# Fitting an antibody to a phosphotransferase

The target is a phosphotransferase from a bilaterian animal, and the sequence here may be just one domain of it. Its site is a polar surface of helix, loop and strand, rich in both acidic and basic side chains. The binder is an antibody Fv, the paired heavy-chain and light-chain variable domains.

Target sequence: MKSKIFAIPQHIMLGSGEQLFDHIAECLAIFVKEEQVHDQKLPLGFTFSFPLFQKGLTVGILERWTKGFNCSNVVGNDVVQMLNEAIDRRGDVQIEVCAILNDTTGTLMSCAWKNHNTRIGLIVGRFSFI

Starting antibody: VH: EVQLVESGGGVVQPGRSLRLSCAASGFKFDVYYMHWVRQAPGRGLEWVAVINGDGTRIHYVDSVKGRFTISRDNSKNTLYLQMNSLRAEDTAVYFCASKGFDYGTGLAYWGQGTLVTVSS VL: DIQMTQSPSSLSASVGDRVTITCRASQSVSDYLNWYQQKPGKAPNLLIFAASNLVSGVPSRFSGSGSGTEFTLTISSLQPEDFAAYYCLQTRSFPITFGQGTRLEIK

Structure prediction before any mutation:
Amino acid sequence: MKSKIFAIPQHIMLGSGEQLFDHIAECLAIFVKEEQVHDQKLPLGFTFSFPLFQKGLTVGILERWTKGFNCSNVVGNDVVQMLNEAIDRRGDVQIEVCAILNDTTGTLMSCAWKNHNTRIGLIVGRFSFI
Amino acid sequence: EVQLVESGGGVVQPGRSLRLSCAASGFKFDVYYMHWVRQAPGRGLEWVAVINGDGTRIHYVDSVKGRFTISRDNSKNTLYLQMNSLRAEDTAVYFCASKGFDYGTGLAYWGQGTLVTVSS
Amino acid sequence: DIQMTQSPSSLSASVGDRVTITCRASQSVSDYLNWYQQKPGKAPNLLIFAASNLVSGVPSRFSGSGSGTEFTLTISSLQPEDFAAYYCLQTRSFPITFGQGTRLEIK
């Protein structure tokens, strides 16, 4: 199992939602390419650690920002859709979001890993643990 | 070797329809995003549409939304562009193109194009 | 939409000259900028990707530089086969957009 931590700079945390998700997709692309798995379709478990209204496994609507974030055009929108659009803008990695999880609801990280199709996990919005 | 071959272009009157095809070979077609790009005679390039590997996500340039439909048949390694309600300004050579995973986000592979002429 | 503006729109030069073409974006595109060569009646040919990376098989006289909003394509010693149209393409945001093109002609 390999992992990598990427910073989200303050100007991204306070910019547009599109900038945030482009940054996240870039980090995914870097990781996937470093691991030499970018020629495969990769099922992704997506943890977005903010208050979400979940509408099934693959739709998570941001209710409000926490943790110092204040990106425009995200509240009230489906963050899975926003991530997918950023991945499509890149077009250099083939990622399928299989599930969205919210740590603040008490959902265990192990639930994403118990999805036997999941090959990669993404966690956004954890407290600084470096 | 990657090859992309467009077909289905022709001369049509405004308001009519055409369907373009792009036959692909030499790569794992069902994983790659596929694009249509057009070029009016003597003019610059304009991106038209993109479709992801399994066809579940699609983006269009605004001028063709509601009129054009991009699709793919991965069992036939073929990309399509259904063009309805054609207008004179749709007159162009239409290219299919693909990003190679080795060339960042650039459109690395191109067909030779098929000409669509919309005139009364 | 991100507008890409190329300059010059056309350029006359001689074999052996150093040529620089610039491309400016209305918003930052980071390094999501690509350069293409197109000869009459042909498909565009990718020269440079990610602002500065030369595609395998493209002659080393071609180079690209820049990031954010301003980018350049340089041909260090122009050859007869380099007379063509050149386009930049931003791939940061949909719609992905080309510059209007630069026609490079023999002097």
């Amino acid at each position: 199992m390999k992992s990598k931590i990427f910073a989200i700079p303050q100007h991204i945390m306070l910019g547009s939602g599109e900038q945030l998700f482009d940054h996240i997709a870039e980090c995914l692309a870097i990781f996937v390419k470093e691991e030499q798995v970018h020629d495969q379709k990769l099922p992704l478990g997506f943890t977005f650690s903010f208050p979400l209204f979940q509408k099934g496994l693959t739709v998570g609507i941001l209710e409000r920002w926490t943790k110092g974030f204040n990106c425009s055009n995200v509240v009230g929108n489906d963050v899975v859709q926003m991530l997918n659009e950023a991945i499509d803008r890149r077009g250099d990695v083939q990622i399928e979001v299989c599930a969205i999880l919210n740590d603040t609801t008490g959902t265990l990280m192990s639930c994403a890993w118990k999805n036997h199709n999941t090959r990669i996990g993404l966690i956004v919005g954890r407290f600084s643990f470096i | 070797e990657v090859q992309l071959v467009e077909s289905g272009g022709g001369v049509v009157q405004p308001g009519r329809s055409l369907r373009l095809s792009c036959a692909a070979s030499g790569f794992k077609f069902d994983v790659y995003y596929m694009h249509w790009v057009r070029q009016a005679p003597g003019r610059g390039l304009e991106w038209v549409a993109v479709i992801n590997g399994d066809g579940t996500r699609i983006h269009y340039v605004d001028s063709v939304k509601g009129r054009f439909t991009i699709s793919r048949d991965n069992s036939k390694n073929t990309l399509y562009l259904q063009m309805n309600s054609l207008r004179a300004e749709d007159t162009a050579v239409y290219f299919c193109a693909s990003k190679g995973f080795d060339y960042g986000t650039g459109l690395a592979y191109w067909g030779q194009g098929t000409l669509v002429t919309v005139s009364s | 939409d991100i507008q890409m503006t190329q300059s010059p729109s056309s350029l006359s030069a001689s074999v052996g000259d150093r040529v620089t073409i610039t491309c400016r974006a209305s918003q930052s595109v980071s390094d999501y900028l690509n350069w293409y060569q197109q000869k009459p009646g042909k498909a565009p040919n990718l020269l440079i990707f990610a602002a500065s990376n030369l595609v395998s098989g493209v002659p080393s006289r071609f180079s690209g530089s820049g990031s954010g909003t301003e980018f350049t394509l340089t041909i260090s010693s122009l050859q007869p086969e380099d007379f063509a149209a050149y386009y930049c393409l931003q791939t940061r945001s949909f719609p992905i957009t080309f510059g209007q093109g630069t026609r490079l002609e023999i002097k």

Residues are numbered sequentially along each chain, without a standard antibody scheme. All structures and binding effects here are computed estimates that only experiments could confirm.

In the starting model, heavy-chain Tyr33, Arg57 and His59 and light-chain Phe94 surround target Asp88. Heavy-chain Lys99 and Thr105 and light-chain Tyr32 meet target Arg90. Each variant is built on and compared with the baseline, the best design so far.

## The light-chain CDR3 loop

What happens with proline in place of light-chain Ile96? The predicted effect is positive, and Pro96 joins the baseline. Neither side chain keeps a steady contact with the target, so the contacts do not explain the gain. Proline restricts the backbone and may help set the loop's shape.

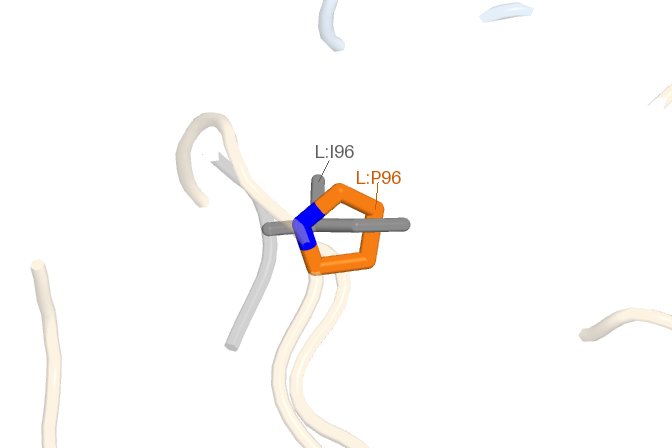
Proline (orange) in place of light-chain Ile96 (gray), with no target residue (blue in other close-ups) near enough to draw. The close-ups each come from a single predicted structure, whose polar contacts are dashed; the discussion ignores those that don't recur across predictions.

## Around target Asp88

How does methionine fare in place of heavy-chain Tyr33, in CDR1? It is computed to be strongly unfavorable. Tyrosine hydrogen-bonds to target Asp88 and lies against both that residue and Gly91. With methionine, the model cannot place the antibody reliably, plausibly because this flexible side chain offers neither ring nor hydroxyl.

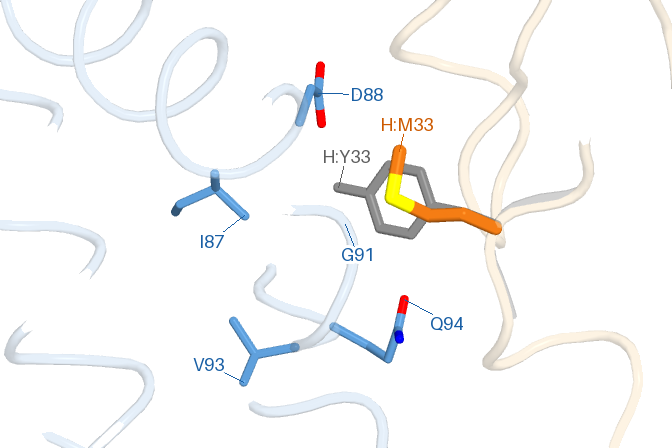
Methionine in place of heavy-chain Tyr33, laid onto the baseline pose beside target Asp88, Gly91 and Gln94.

What about tyrosine in place of heavy-chain Arg57, in CDR2? By the model, this variant is far less likely to bind. Arginine rests against target Asn84 and Asp88 and forms a salt bridge with the latter. Tyrosine can donate a hydrogen bond but has no positive charge, which may be why no dependable binding arrangement emerges.

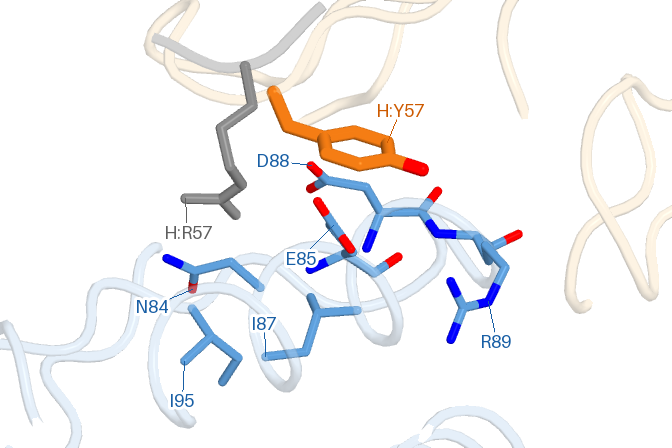
Tyrosine in place of heavy-chain Arg57, overlaid on the baseline pose near target Asn84, Glu85 and Asp88.

What does serine do in place of heavy-chain Arg57? Its predicted effect is strongly negative, and the antibody's position becomes uncertain. Small, neutral serine cannot supply the salt bridge to target Asp88. Since large and small replacements fare alike, lost charge is a likelier explanation than crowding.

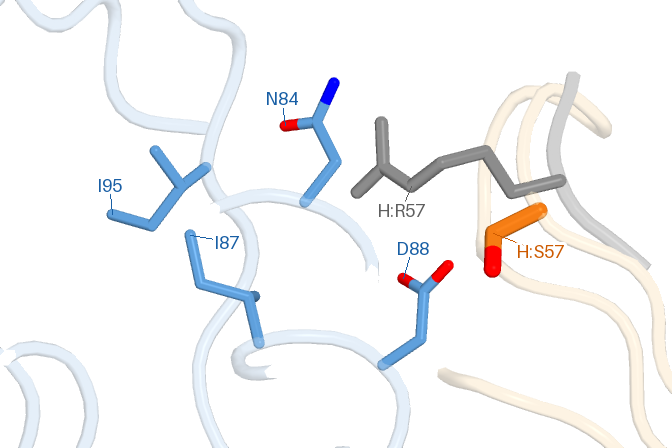
Serine in place of heavy-chain Arg57, laid onto the baseline pose with target Asn84, Asp88 and Ile95.

What follows from glycine in place of heavy-chain Asp54, together with tyrosine in place of heavy-chain Arg57? The pair is computed to be highly unfavorable. It removes the charges that bridge to target Lys41 and Asp88, respectively, and yields no trustworthy complex. Tyr57 alone already carries a large penalty, so glycine's own effect is unknown.

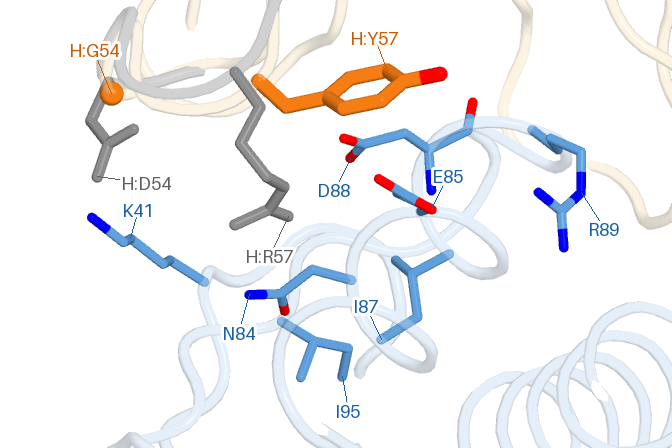
Glycine and tyrosine in place of heavy-chain Asp54 and Arg57, overlaid on the baseline pose near target Lys41 and Asp88.

## The target helix and its neighboring loops

How does the design respond to lysine in place of heavy-chain Val31 and tyrosine in place of light-chain Phe94? Binding becomes much less likely, by the model. Val31 only grazes target Asp39, Gln40, Lys41 and Gln94, while Phe94 sits against target Asp88 and Arg89. The variant's contacts are too uncertain to read. Lysine might be repelled by target Lys41, or the added hydroxyl might fit poorly against the helix, but neither effect is isolated.

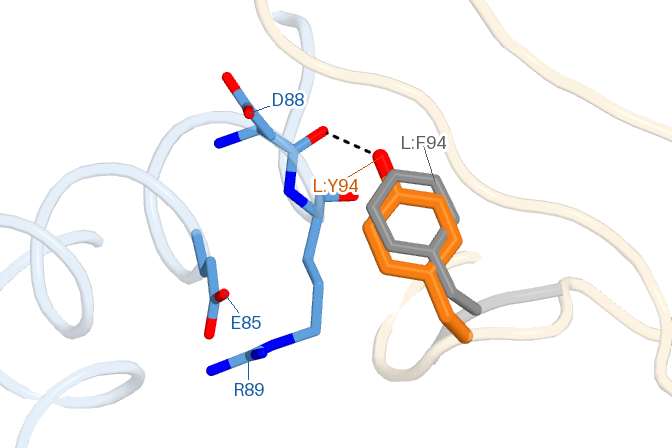
Tyrosine in place of light-chain Phe94, beside target Glu85, Asp88 and Arg89.

What comes of glutamine in place of heavy-chain Arg57 and histidine in place of heavy-chain Phe101? The predicted effect is sharply negative, with no clear placement on the target. Glutamine is polar but cannot form arginine's salt bridge to target Asp88, and histidine changes the CDR3 ring that leans on target Asp39. Judging by the single substitutions at position 57, losing arginine could be explanation enough.

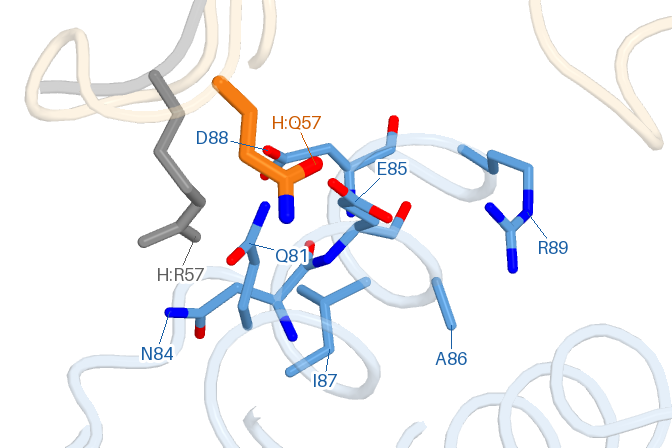
Glutamine in place of heavy-chain Arg57, laid onto the baseline pose near target Asn84 and Asp88.

What is the effect of leucine in place of heavy-chain Tyr33? It is computed to be very unfavorable, and the model finds no convincing fit. Leucine offers hydrophobic bulk, but its side chain cannot hydrogen-bond to target Asp88. As with methionine, nonpolar surface alone seems insufficient here.

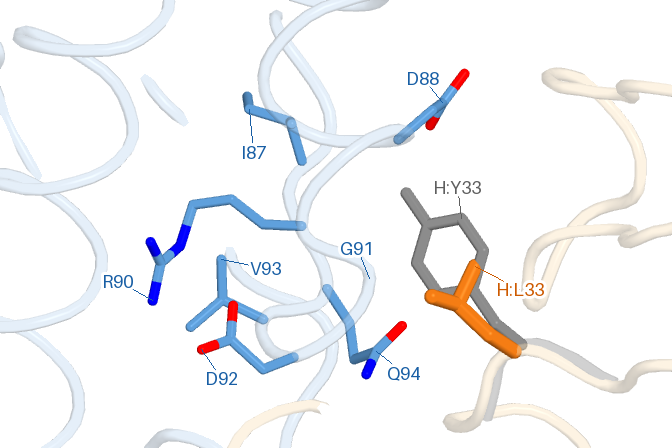
Leucine in place of heavy-chain Tyr33, overlaid on the baseline pose with target Asp88, Gly91 and Gln94.

What if the heavy chain carries threonine in place of Tyr32 and valine in place of Tyr33? The model rates this variant far less likely to bind and leaves its orientation unresolved. Tyr32 has no lasting target contact, whereas Tyr33 engages target Asp88 and Gly91. That makes valine the likelier cause, though Tyr32 could support the loop.

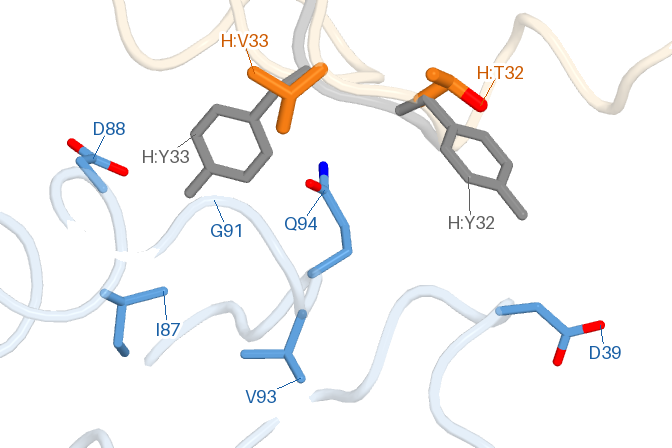
Threonine and valine in place of heavy-chain Tyr32 and Tyr33, near target Asp39, Asp88 and Gly91.

How does isoleucine perform in place of heavy-chain Tyr33? The predicted effect is strongly negative, and no reliable complex results. A branched aliphatic side chain has no hydroxyl for target Asp88, and it probably cannot lie against target Gly91 as a flat ring does.

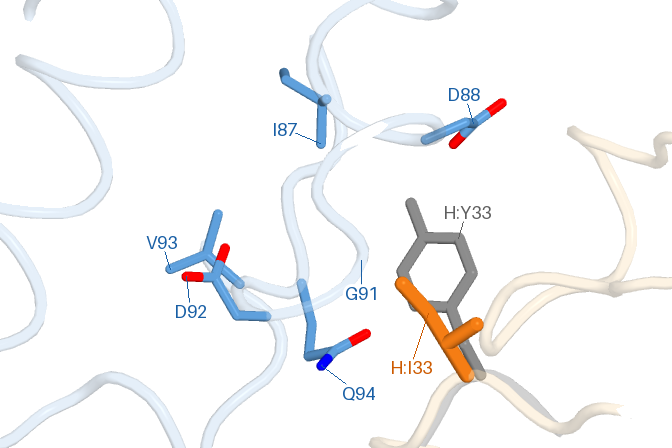
Isoleucine in place of heavy-chain Tyr33, laid onto the baseline pose beside target Asp88 and Gly91.

## Beside target Arg90 and Gly91

What happens with glycine in place of heavy-chain Asp102 and glutamate in place of light-chain Tyr32? Together they are computed to be highly unfavorable. In the baseline, this CDR1 tyrosine lies along target Arg90 and hydrogen-bonds to it and to target Glu26, while Asp102 makes no persistent target contact. The variant cannot be positioned with confidence. Glutamate could in principle pair with Arg90, but it gives up the ring and may repel Glu26. Glycine may also loosen heavy-chain CDR3.

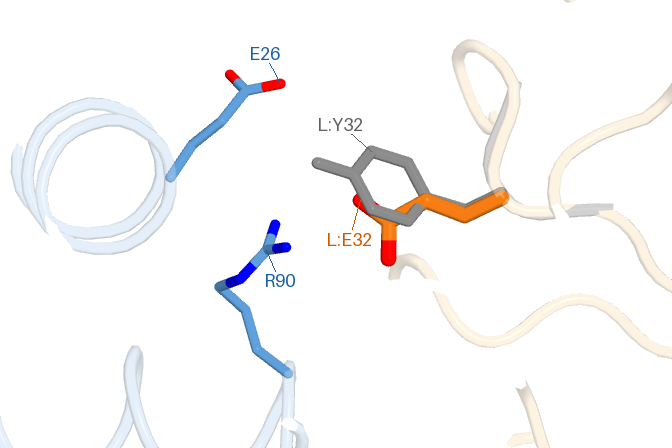
Glutamate in place of light-chain Tyr32, overlaid on the baseline pose with target Glu26 and Arg90.

What about tyrosine in place of heavy-chain Val31 and arginine in place of heavy-chain Tyr33? By the model, the antibody is much less likely to bind, and its placement is unclear. Arginine might seem a natural partner for target Asp88, but it may not reproduce the ring's fit against target Gly91. A bulky residue at position 31, where valine only brushes the target, could also interfere.

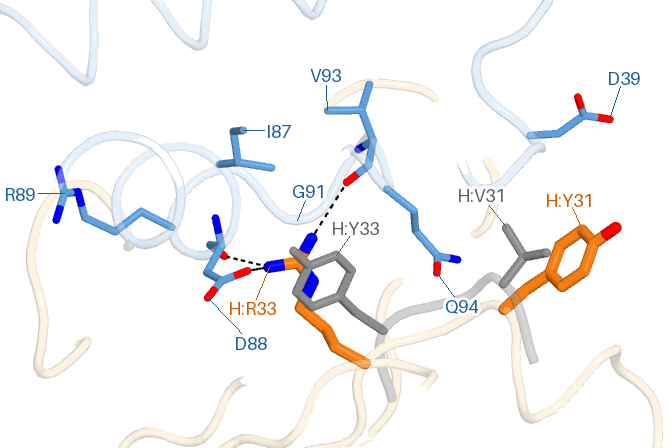
Tyrosine and arginine in place of heavy-chain Val31 and Tyr33, near target Asp39, Asp88 and Gln94.

What does proline do in place of heavy-chain Tyr33? Its predicted effect is negative. The contacts with target Asp88 and Gly91 disappear, proline makes no steady ones of its own, and the antibody adopts a different pose. The penalty is smaller than for other replacements here, but with the pose changed, that is no evidence that proline suits the original site.

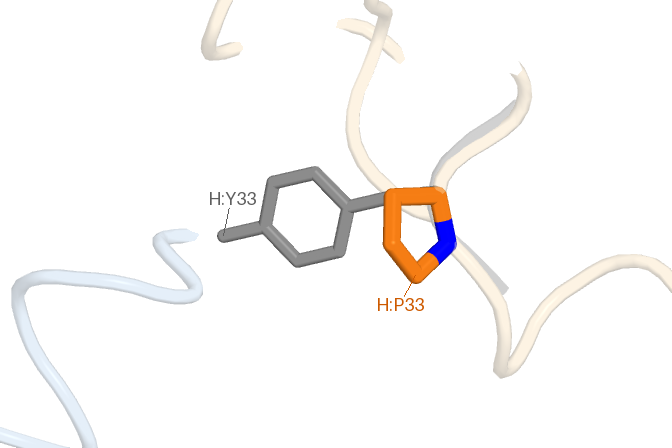
Proline in place of heavy-chain Tyr33, with the baseline antibody laid onto the new pose and no target residue close enough to draw.

## The heavy-chain and light-chain loops across the site

How does the heavy chain fare with tryptophan in place of Tyr32 and threonine in place of Arg57? This variant is computed to be strongly unfavorable and has no well-defined binding mode. Threonine lacks the charge and reach that arginine brings to target Asp88 and Asn84, which probably accounts for much of the loss. Tryptophan replaces a residue without steady target contact, and its share is unknown.

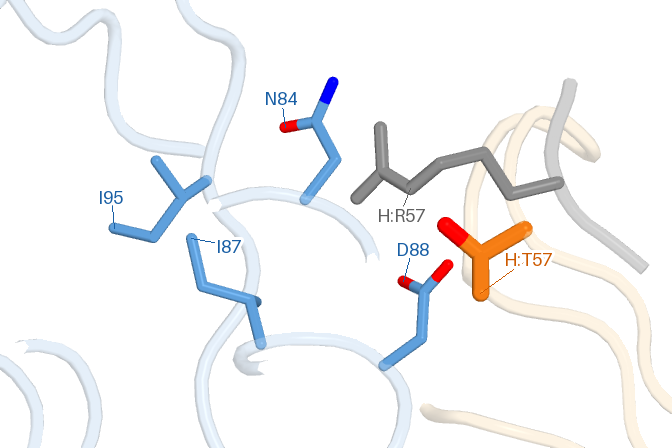
Threonine in place of heavy-chain Arg57, laid onto the baseline pose near target Asn84, Asp88 and Ile95.

What results from lysine in place of heavy-chain Phe101 and tyrosine in place of light-chain Phe94? Binding is far less likely, by the model. The original rings rest against target Asp39 and against target Asp88 and Arg89, respectively, while the new contacts cannot be assigned. Both variants containing Tyr94 fare poorly, which casts suspicion on its hydroxyl, but each carries another substitution.

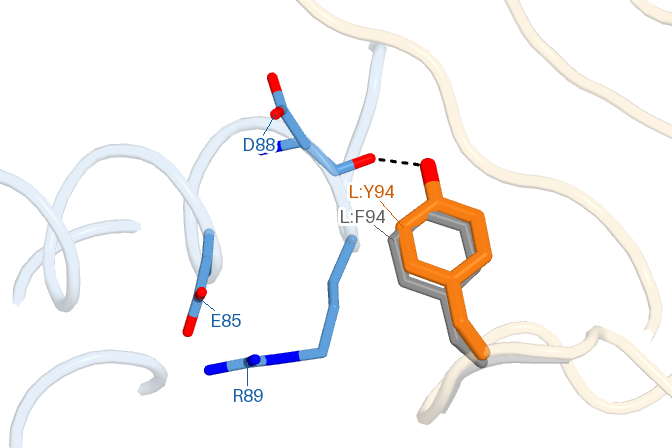
Tyrosine in place of light-chain Phe94, shown with target Glu85, Asp88 and Arg89.

What comes of serine in place of heavy-chain Asp54 and tryptophan in place of light-chain Tyr32? The predicted effect is positive, and both join Pro96 in the baseline. Serine gives up the salt bridge to target Lys41 and only skims that residue and Glu96. Tryptophan loses tyrosine's hydrogen bonds to target Glu26 and Arg90 but lies against both Arg89 and Arg90, and a broad aromatic face generally suits arginine.

Other heavy-chain contacts appear as well. The Val31 backbone hydrogen-bonds to target Gln94, while target Glu96 gains a hydrogen bond from Thr56 and a salt bridge from Arg57. Removing the negative charge of Asp54 may let CDR2 approach Glu96, although neither substitution can be credited separately.

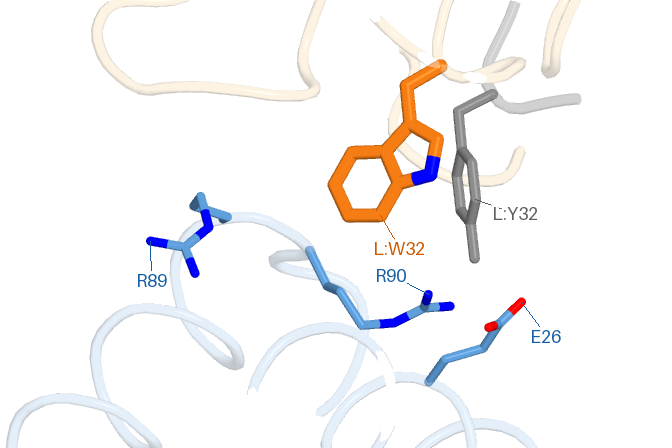
Tryptophan in place of light-chain Tyr32, beside target Glu26, Arg89 and Arg90.

What happens with serine in place of heavy-chain Arg57 and glutamine in place of light-chain Ser93? The combination is computed to be very unfavorable, with no credible placement. In this baseline, Arg57 forms salt bridges with target Asp88 and Glu96 and hydrogen-bonds to the backbone of target Ile95. Ser93 makes only glancing contact with target Arg89, so losing the arginine network is the likelier cause.

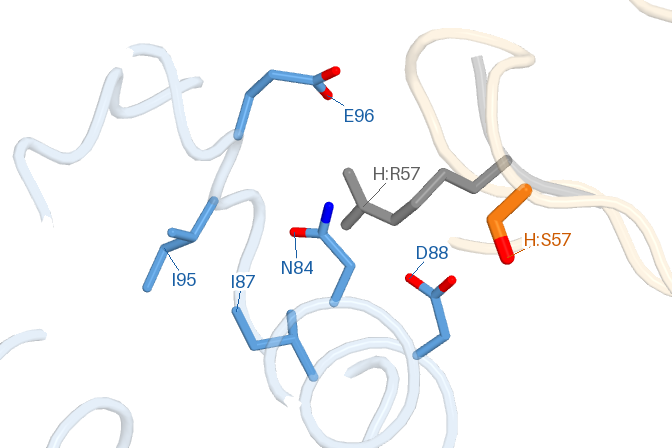
Serine in place of heavy-chain Arg57, overlaid on the baseline pose with target Asp88, Ile95 and Glu96.

## The whole interface

The best design carries heavy-chain Ser54 with light-chain Trp32 and Pro96. By the model, it is far more likely to bind than the starting antibody, though confidence in its predicted interface is moderate.

Final antibody: VH: EVQLVESGGGVVQPGRSLRLSCAASGFKFDVYYMHWVRQAPGRGLEWVAVINGSGTRIHYVDSVKGRFTISRDNSKNTLYLQMNSLRAEDTAVYFCASKGFDYGTGLAYWGQGTLVTVSS VL: DIQMTQSPSSLSASVGDRVTITCRASQSVSDWLNWYQQKPGKAPNLLIFAASNLVSGVPSRFSGSGSGTEFTLTISSLQPEDFAAYYCLQTRSFPPTFGQGTRLEIK

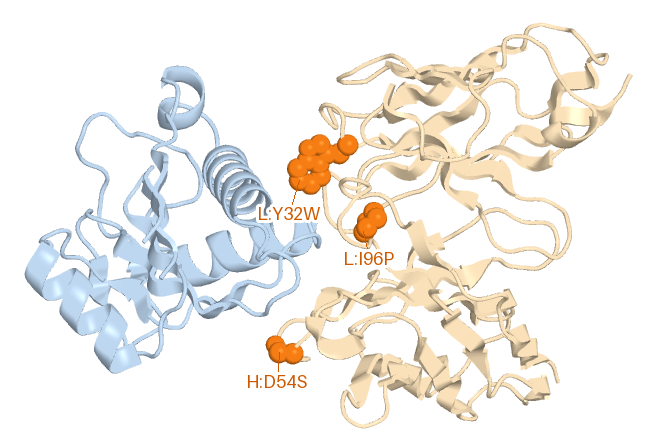
The final complex, with the target pale blue, the antibody pale orange and the side chains that differ from the start as orange spheres.

The predictions favor a binder organized around target Asp88. Heavy-chain position 33 appears to need tyrosine's ring and hydroxyl, and heavy-chain position 57 arginine's length and positive charge, which also serve target Glu96. Heavy-chain His59 hydrogen-bonds to Asp88, heavy-chain Lys99 to the target Arg90 backbone, and light-chain Arg92 pairs with target Asp22, though no variant tests these residues.

Around that core, the predictions favor proline at light-chain 96 and, as a pair, a broad aromatic at light-chain 32 with a small neutral residue at heavy-chain 54. Phenylalanine is the safer choice at light-chain 94 and heavy-chain 101, and glutamate is suspect at light-chain 32, although that evidence comes only from combined substitutions. Above all, they argue against replacing heavy-chain Tyr33 with an aliphatic side chain or heavy-chain Arg57 with a neutral one.